Nanobody design against UPF0102 protein VIBNI_A0216

The target was UPF0102 protein VIBNI_A0216, from Gammaproteobacteria: MKLFNRRALGEKYEALASKHLIGKGLSLIESNFNTKVGELDLIMSEQNTLVFVEVKYRKQSQFGHAAEMVTPAKQKKIVKTAMLWLRKNNLSPYNTDFRFDVVAIHDNGRDIEWIKNAITQG

The starting binder was a nanobody, numbered here sequentially along its chain: EVQLVESGGGVVQPGGSLRLSCVASRITSTVKFMAWYRQTPGNQRDWLATISLKGKAEYADSVKGRFTVSRDNAKNTVYLQMNSLRPEDTALYYCRDVLNDYWGQGTLVTVSS

Computed backbone of the complex, before any changes:
Amino acid sequence: MKLFNRRALGEKYEALASKHLIGKGLSLIESNFNTKVGELDLIMSEQNTLVFVEVKYRKQSQFGHAAEMVTPAKQKKIVKTAMLWLRKNNLSPYNTDFRFDVVAIHDNGRDIEWIKNAITQG
Amino acid sequence: EVQLVESGGGVVQPGGSLRLSCVASRITSTVKFMAWYRQTPGNQRDWLATISLKGKAEYADSVKGRFTVSRDNAKNTVYLQMNSLRPEDTALYYCRDVLNDYWGQGTLVTVSS
């Protein structure tokens, strides 16, 4: 029961995050890329750079802002899933500029944080 | 070097429809992500829509429900179907090869009574 309520809410906040980033000059390439290894919320571009965006929603908690946005295990899944996405699109990780950002949304959309390069892979 | 050529622009009345085309040539493989933008004088180019190689599309809120992007990979062509046109849709329309940041020359759309 909670799963499809969470999915609908997640889609709402993914759309809000997407709209926010588009207003900042990014372009949306794809949303909700799902695999057995993990999922990517938003795949966007800023100029020539692919931007893989994880969207986090915190209802009313002030705890766990930036430091608890994405666990190390979730970070690994995001990176693995991005590599699958690149492969499916015949893109080399060596020859493609990309990064991983987090958008954190609080207070029903009133507070939106965009954290560039929030997930690093080495 | 990829060459992108837009066509299909013109003058149309409010409420009318227009279909733009973007033909990609000088390619070694099909362009993976193609996007449509528009620009009015003195402003930045506004993103409108992106279409993947497999035909999945994303749209800006300002055009969602009125504009439809599609592609014919055999012809290396991407289309923008514009319905219910409004005077504020008047702009120079560009297609872009997103990952290579290559732009066409643009095609002018004027919505005027």
């Amino acid at each position: 029961m909670k799963l499809f309520n969470r999915r609908a809410l997640g889609e709402k906040y993914e759309a809000l995050a997407s709209k926010h980033l588009i207003g900042k000059g990014l372009s949306l390439i794809e949303s909700n890329f799902n695999t057995k290894v993990g999922e990517l919320d938003l795949i966007m571009s800023e100029q020539n750079t692919l931007v893989f965006v994880e969207v986090k929603y915190r209802k009313q908690s002030q705890f766990g802002h930036a430091a608890e946005m994405v666990t190390p295990a979730k970070q690994k899944k995001i990176v693995k899933t991005a590599m699958l996405w690149l492969r499916k699109n015949n893109l080399s990780p060596y020859n493609t500029d990309f990064r991983f950002d987090v958008v954190a949304i609080h207070d029903n959309g009133r507070d939106i944080e965009w954290i560039k390069n929030a997930i690093t892979q080495g | 070097e990829v060459q992108l050529v837009e066509s299909g622009g013109g003058v149309v009345q409010p409420g009318g429809s227009l279909r733009l085309s973007c033909v990609a040539s000088r390619i070694t493989s099909t362009v993976k992500f193609m996007a449509w933008y528009r620009q009015t004088p003195g402003n930045q180019r506004d993103w409108l829509a992106t279409i993947s190689l497999k035909g999945k599309a994303e749209y800006a809120d300002s055009v969602k429900g009125r504009f439809t992007v599609s592609r014919d990979n055999a012809k290396n062509t991407v289309y923008l179907q514009m319905n219910s046109l409004r005077p504020e849709d008047t702009a120079l329309y560009y297609c872009r090869d997103v990952l290579n940041d290559y732009w066409g020359q643009g095609t002018l759309v004027t919505v005027s009574s």

All structures and binding outcomes below were computed, and none came from an assay.

The first step swapped Thr50 to Ile in the binder's CDR2, and the variant was predicted to bind worse than its parent, the best design so far. Thr50 had hydrogen-bonded to the backbone of target Leu28 and rested against Ile29. The variant could not be placed with confidence, but isoleucine has no hydroxyl, so losing that bond was a plausible cause. The swap was dropped.

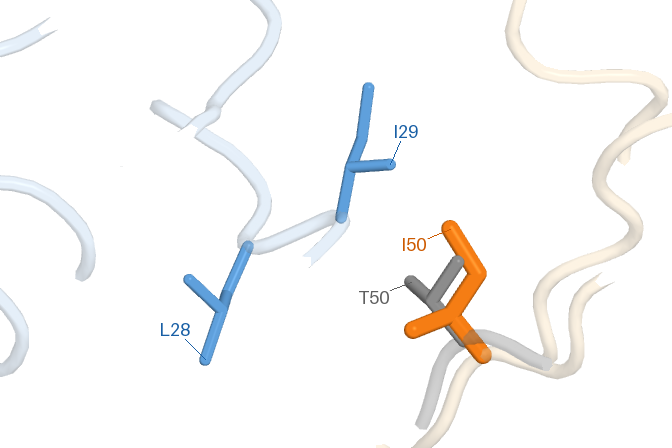
Thr50 to Ile, with the old side chain in gray, the new one in orange and target Leu28 and Ile29 in blue. In every panel, a dashed line is a polar contact in that particular model; the discussion ignores those that don't recur across predictions.

The second step combined Phe33 to Gly in CDR1 with Leu99 to Val in CDR3. The predicted effect on binding was strongly unfavorable. Phe33 had lain against target Ile29, Trp85 and Asn89, and Leu99 against target Leu50 and Leu91. No reliable pose emerged. Both swaps took bulk away from a largely hydrophobic contact, so either could have been responsible, and neither was kept.

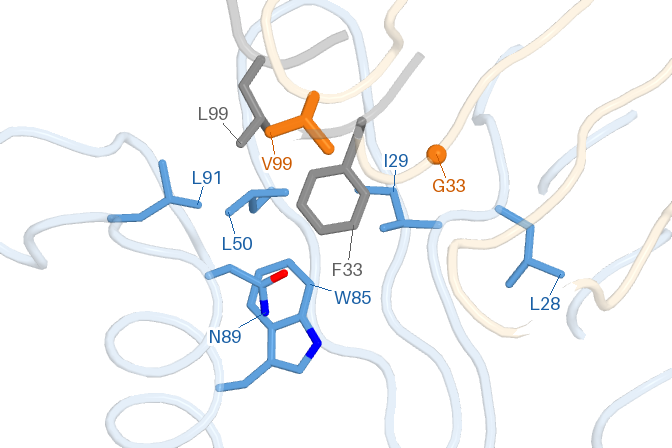
Phe33 to Gly and Leu99 to Val, with target Leu28, Ile29, Leu50, Trp85, Asn89 and Leu91.

The third step was Val98 to Ala in CDR3, which according to the model likely enhanced binding. Valine had only grazed target Ile29, Ser45 and Gln47, whereas the backbone of Ala98 hydrogen-bonded to Ser45. Binder Arg96 also gained a hydrogen bond to target Ser27, and binder Asp101 met target Gln47. The smaller side chain may have let the loop settle closer. This design became the parent.

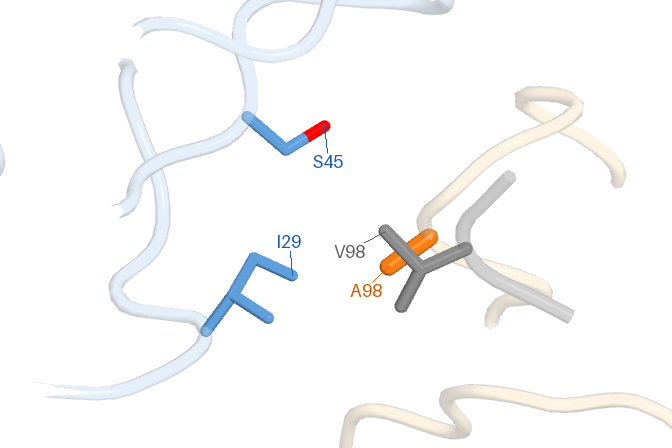
Val98 to Ala, beside target Ile29 and Ser45.

The fourth step made three swaps: Glu58 to Ser in CDR2, and Leu99 to Tyr and Asp101 to Met in CDR3. Carrying them, the binder was predicted to be weaker than the parent, which stayed. Glu58 had touched target Leu28 and Glu30 and hydrogen-bonded to Ser31, while Leu99 had covered the two target leucines and Asp101 had met target Gln47. Serine may have been too short or tyrosine too bulky, but the new pose was too uncertain to tell.

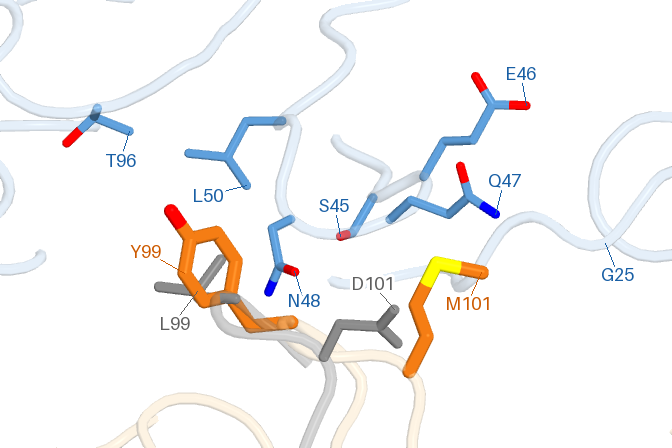
Leu99 to Tyr and Asp101 to Met, with target residues including Ser45, Gln47, Asn48 and Leu50.

Given Lys56 to Tyr in CDR2, along with Leu99 to Ser and Asp101 to Ala, the binder of the fifth step was expected to bind far worse. The swaps removed a salt bridge to target Glu30 and shortened the side chains that had met target Leu50, Leu91 and Gln47. A small polar serine seemed a poor partner for leucines, though the model gave no dependable arrangement and no swap was isolated. All three were discarded.

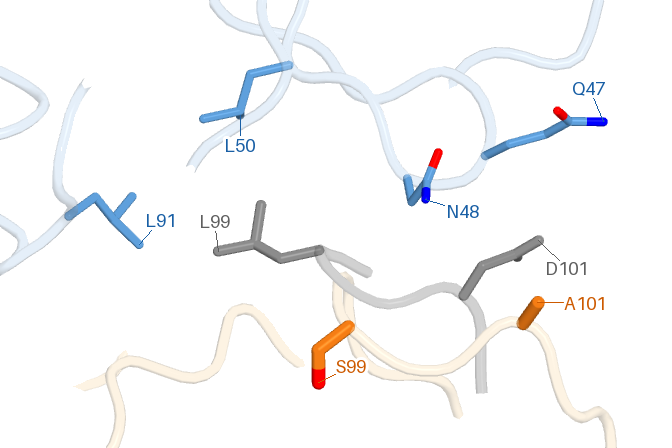
Leu99 to Ser and Asp101 to Ala, with the variant laid onto the parent's pose beside target Gln47, Asn48, Leu50 and Leu91.

The sixth step swapped Ala98 to Tyr, and this variant bound far worse in the prediction. The backbone of Ala98 had bonded to target Ser45, and with tyrosine the binder had no clear placement. Since alanine had also outperformed valine, the likely reading was that a large ring did not fit where the loop approached the target. Alanine stayed.

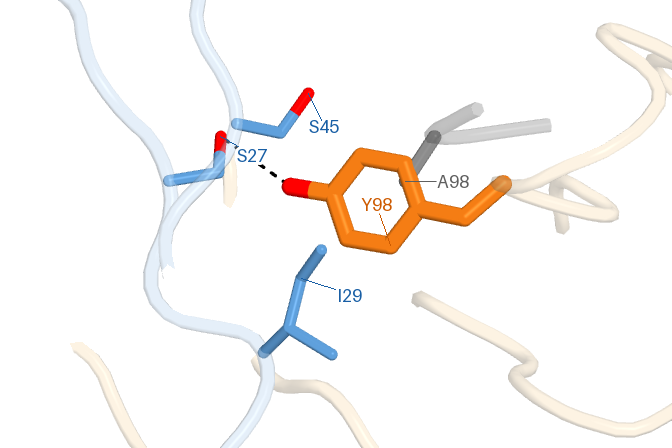
Ala98 to Tyr, near target Ser27, Ile29 and Ser45.

The seventh step was Glu58 to Gln, and its computed effect on binding was unfavorable. Glutamine still leaned on target Leu28 but lost the contact with Glu30 and the hydrogen bonds to the backbone and side chain of Ser31. The two residues are nearly the same size, which suggested that the carboxylate was the better hydrogen-bond acceptor in this setting. The parent kept Glu58.

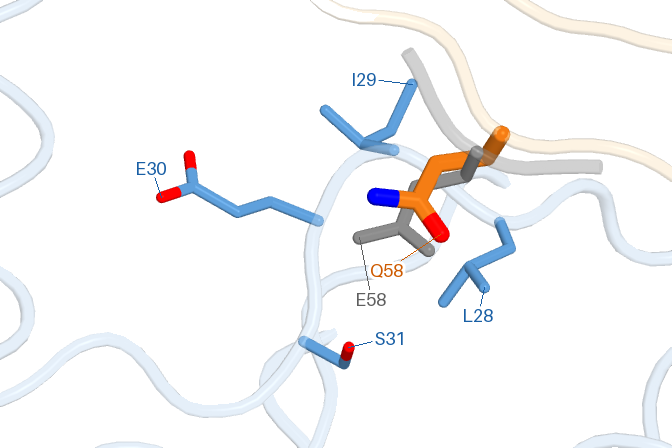
Glu58 to Gln, along target Leu28, Ile29, Glu30 and Ser31.

In the eighth step, the model indicated that Phe33 to Ile likely diminished binding. The ring had sat against target Ile29, Trp85 and Asn89, and the variant's contacts could not be established. Isoleucine is also hydrophobic, so the position appeared to need the reach or flat face of the ring as well. The swap was set aside.

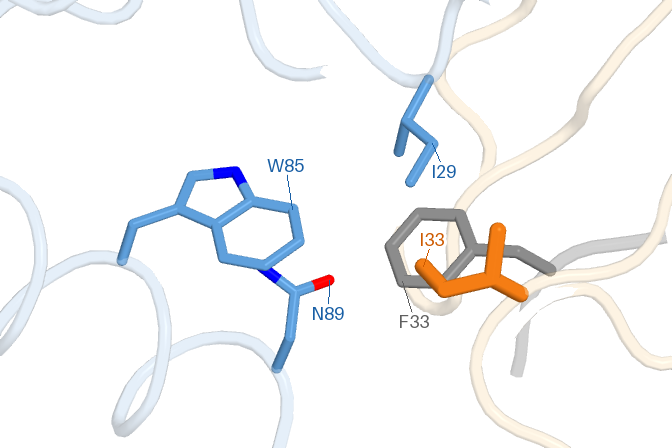
Phe33 to Ile, facing target Ile29, Trp85 and Asn89.

The ninth step tried Phe33 to Asn. With it, the binder was modelled as far weaker than the parent. Again there was no trustworthy pose, but a small polar amide would offer target Ile29 and Trp85 little nonpolar surface. That could explain why asparagine fared worse than isoleucine. Phe33 was retained.

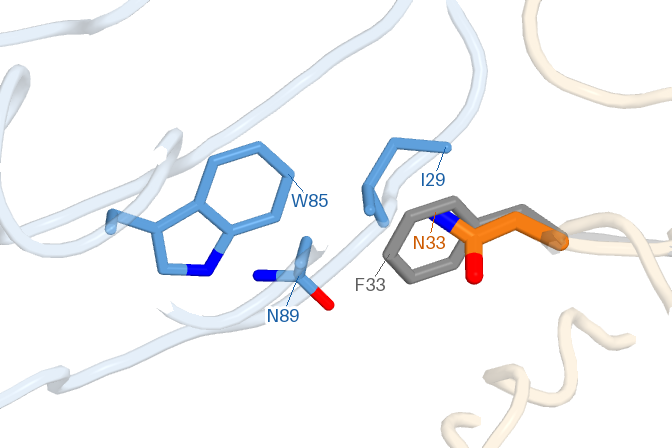
Phe33 to Asn, with the variant laid onto the parent's pose beside target Ile29, Trp85 and Asn89.

Given Thr30 to Pro in CDR1 and Leu99 to Ile in the tenth step, the binder was expected to bind far better. Position 30 had no stable target contact before or after, and Ile99 met target Leu50 and Leu91 as leucine had. Binder Arg96 gained a hydrogen bond to target Ser45, but the contacts hardly explained so large a gain. Proline may have stiffened CDR1, or the β-branched isoleucine may have steadied CDR3. Both were carried forward.

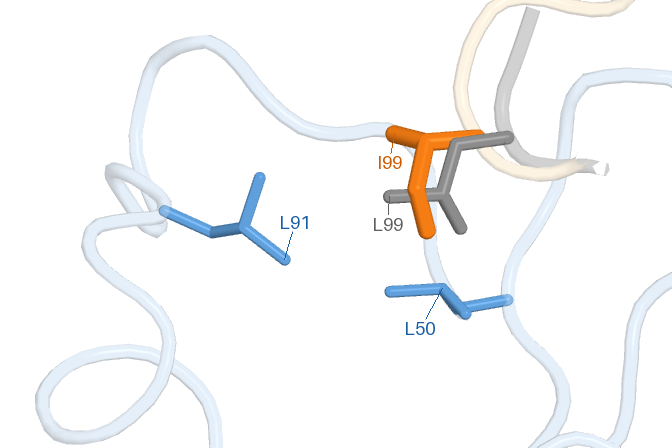
Leu99 to Ile, with target Leu50 and Leu91.

The eleventh step returned Ala98 to Val, and the variant was predicted to bind worse. Valine pressed against target Ile29, but the backbone bond to Ser45 disappeared. Binder Arg96 lost its bond to the same serine and binder Asp101 left target Gln47, although binder Lys56 gained a bond to the backbone of target Ser31. Extra bulk here again seemed to displace CDR3, and the parent kept alanine.

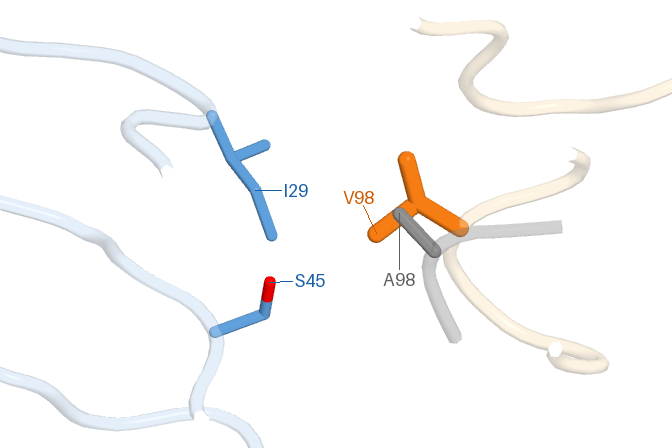
Ala98 to Val, beside target Ile29 and Ser45.

The twelfth step paired Ile99 to Pro with Asp101 to Gln. The modelled effect on binding was strongly unfavorable. Pro99 touched target Trp85 instead of Leu50 and Leu91, while Gln101 hydrogen-bonded to target Asn48 but left Gln47. Binder Lys32 lost target Asn90 and Leu91, and binder Lys56 lost its salt bridge to target Glu30. Such scattered changes suggested that the binder had shifted, perhaps because proline reshaped CDR3. Neither swap was kept.

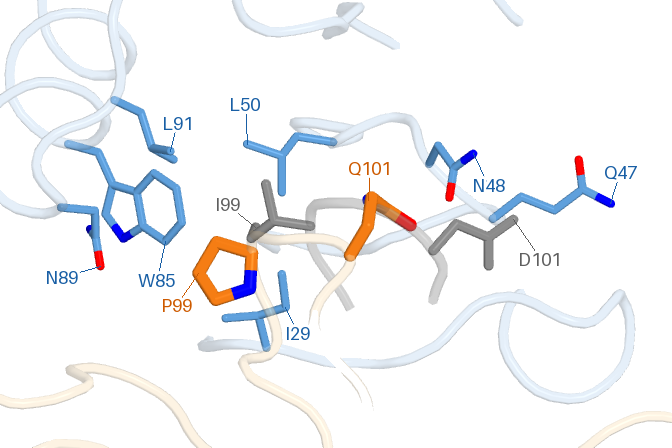
Ile99 to Pro and Asp101 to Gln, with target residues including Gln47, Asn48, Leu50, Trp85 and Leu91.

The thirteenth step made Ile99 to Leu and Asn100 to Tyr in CDR3, which by the model's account greatly diminished binding. Leu99 still met target Leu50 and Leu91. Asn100 had only brushed target Asn48, and Tyr100 merely skimmed Asn48 and Leu91, so the contacts did not explain the drop. The result fitted a preference for isoleucine at 99, but the tyrosine could equally have been the cause. The parent was unchanged.

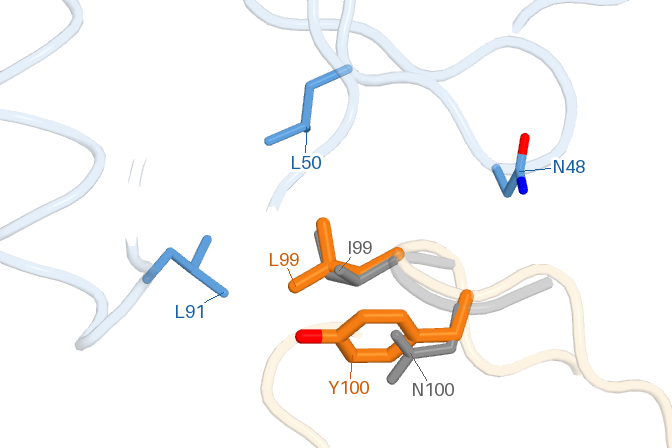
Ile99 to Leu and Asn100 to Tyr, near target Asn48, Leu50 and Leu91.

The fourteenth step swapped Lys54 to Gly and Lys56 to Arg in CDR2. Carrying both, the binder was predicted to be stronger than the parent. Lys54 had made glancing contact with target Lys88, and glycine made no lasting contact. Arg56 lay against target Glu30 without the salt bridge that lysine had formed. With no new bond to account for the gain, relief of repulsion between the two lysines was one possibility, and an easier turn at glycine another. Both swaps were kept.

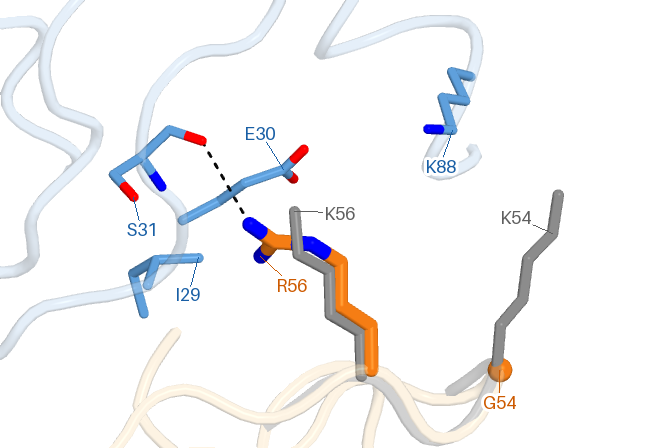
Lys54 to Gly and Lys56 to Arg, with target Ile29, Glu30, Ser31 and Lys88.

Given Arg56 to Val, Arg96 to Val and Asp101 to Glu in the fifteenth step, the binder was expected to bind far worse. Arg56 had rested on target Glu30, and Arg96 in CDR3 had hydrogen-bonded to target Ser27, Ser45 and the backbone of Gln47. Neither valine held a contact. Glu101 bonded to the backbone of target Asn48, but binder Ala98 lost target Ser45 and binder Lys32 lost target Leu91. Losing the long polar reach of Arg96 was a likely contributor, though it was not tested alone. The set was dropped.

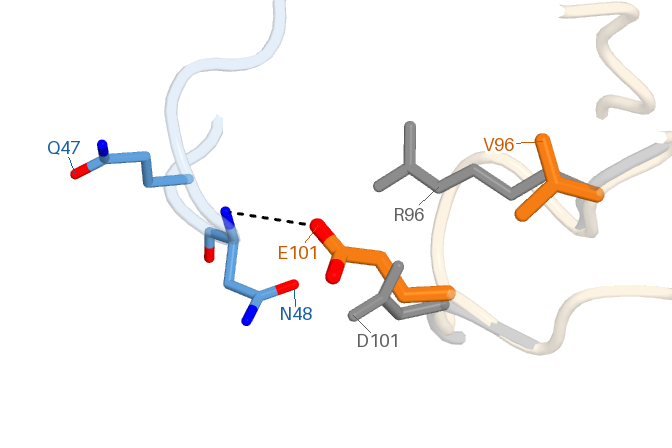
Arg96 to Val and Asp101 to Glu, with the parent laid onto the new pose beside target Gln47 and Asn48.

The sixteenth step combined Lys32 to Arg in CDR1, Glu58 to Gln and Asp101 to Trp, and the variant was predicted to bind better. Where Asp101 had touched target Gln47 and Asn48, Trp101 spread across Ser45, Asn48, Thr49 and Leu50. Arg32 hydrogen-bonded to target Asn89 but gave up Asn90 and Leu91, and Gln58 kept target Leu28 and a bond to Ser31. Elsewhere, binder Phe33 traded target Asn89 for Glu30, binder Asp61 gained a salt bridge to target Lys19, and binder Arg96 bonded to target Asn48 in place of Ser27 and Ser45. The broad indole was a plausible source of the gain, but no swap could be credited separately, and Gln58 had been unfavorable alone. All three were kept.

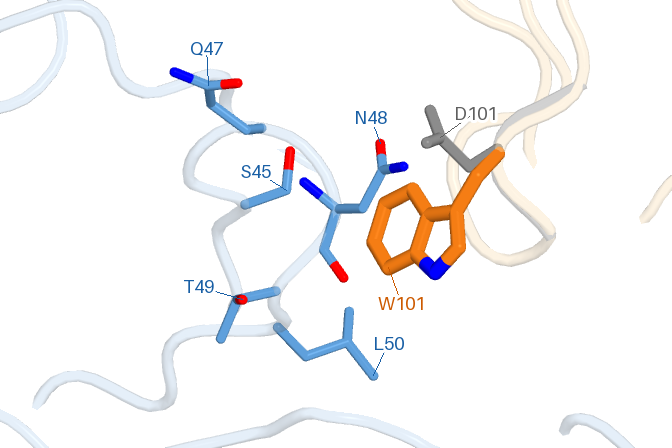
Asp101 to Trp, with the parent laid onto the new pose beside target Ser45, Gln47, Asn48, Thr49 and Leu50.

That design was the best overall, with a confidently modelled interface and far better predicted binding than the start: EVQLVESGGGVVQPGGSLRLSCVASRITSPVRFMAWYRQTPGNQRDWLATISLGGRAQYADSVKGRFTVSRDNAKNTVYLQMNSLRPEDTALYYCRDAINWYWGQGTLVTVSS

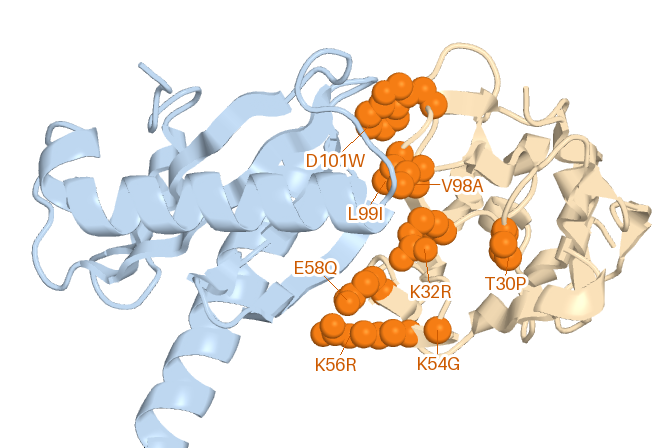
The whole final complex, with the target in pale blue, the binder in pale orange and the side chains that differ from the start as orange spheres.

The predictions favored a hydrophobic center on the binder: an aromatic Phe33 against target Ile29 and Trp85, and an aliphatic Ile99, which ended against target Ile29, Asn89 and Leu91. In CDR3 they also favored a small Ala98, a long hydrogen-bonding Arg96 reaching target Gln47 and Asn48, and, as part of a group of swaps, a broad Trp101. Pro30, Arg32, Gly54, Arg56 and Ile99 likewise arrived only in groups, so their separate worth remained open.

Along the target strand from Ser27 to Ser31, the predictions favored hydrogen-bonding side chains, with threonine at binder position 50 and glutamate at 58, although glutamine was accommodated there alongside other swaps. The binder's framework supplied Tyr37 against target Ser27, Trp47 against target Ile22, Ser27 and Leu28, and Asp61 against target Lys19, and none of these was varied. The changes to avoid, as predicted, were losing the ring at 33, replacing Thr50 with isoleucine and adding bulk at 98. Combinations that removed Arg96 or put valine, serine, tyrosine or proline at 99 also fared poorly.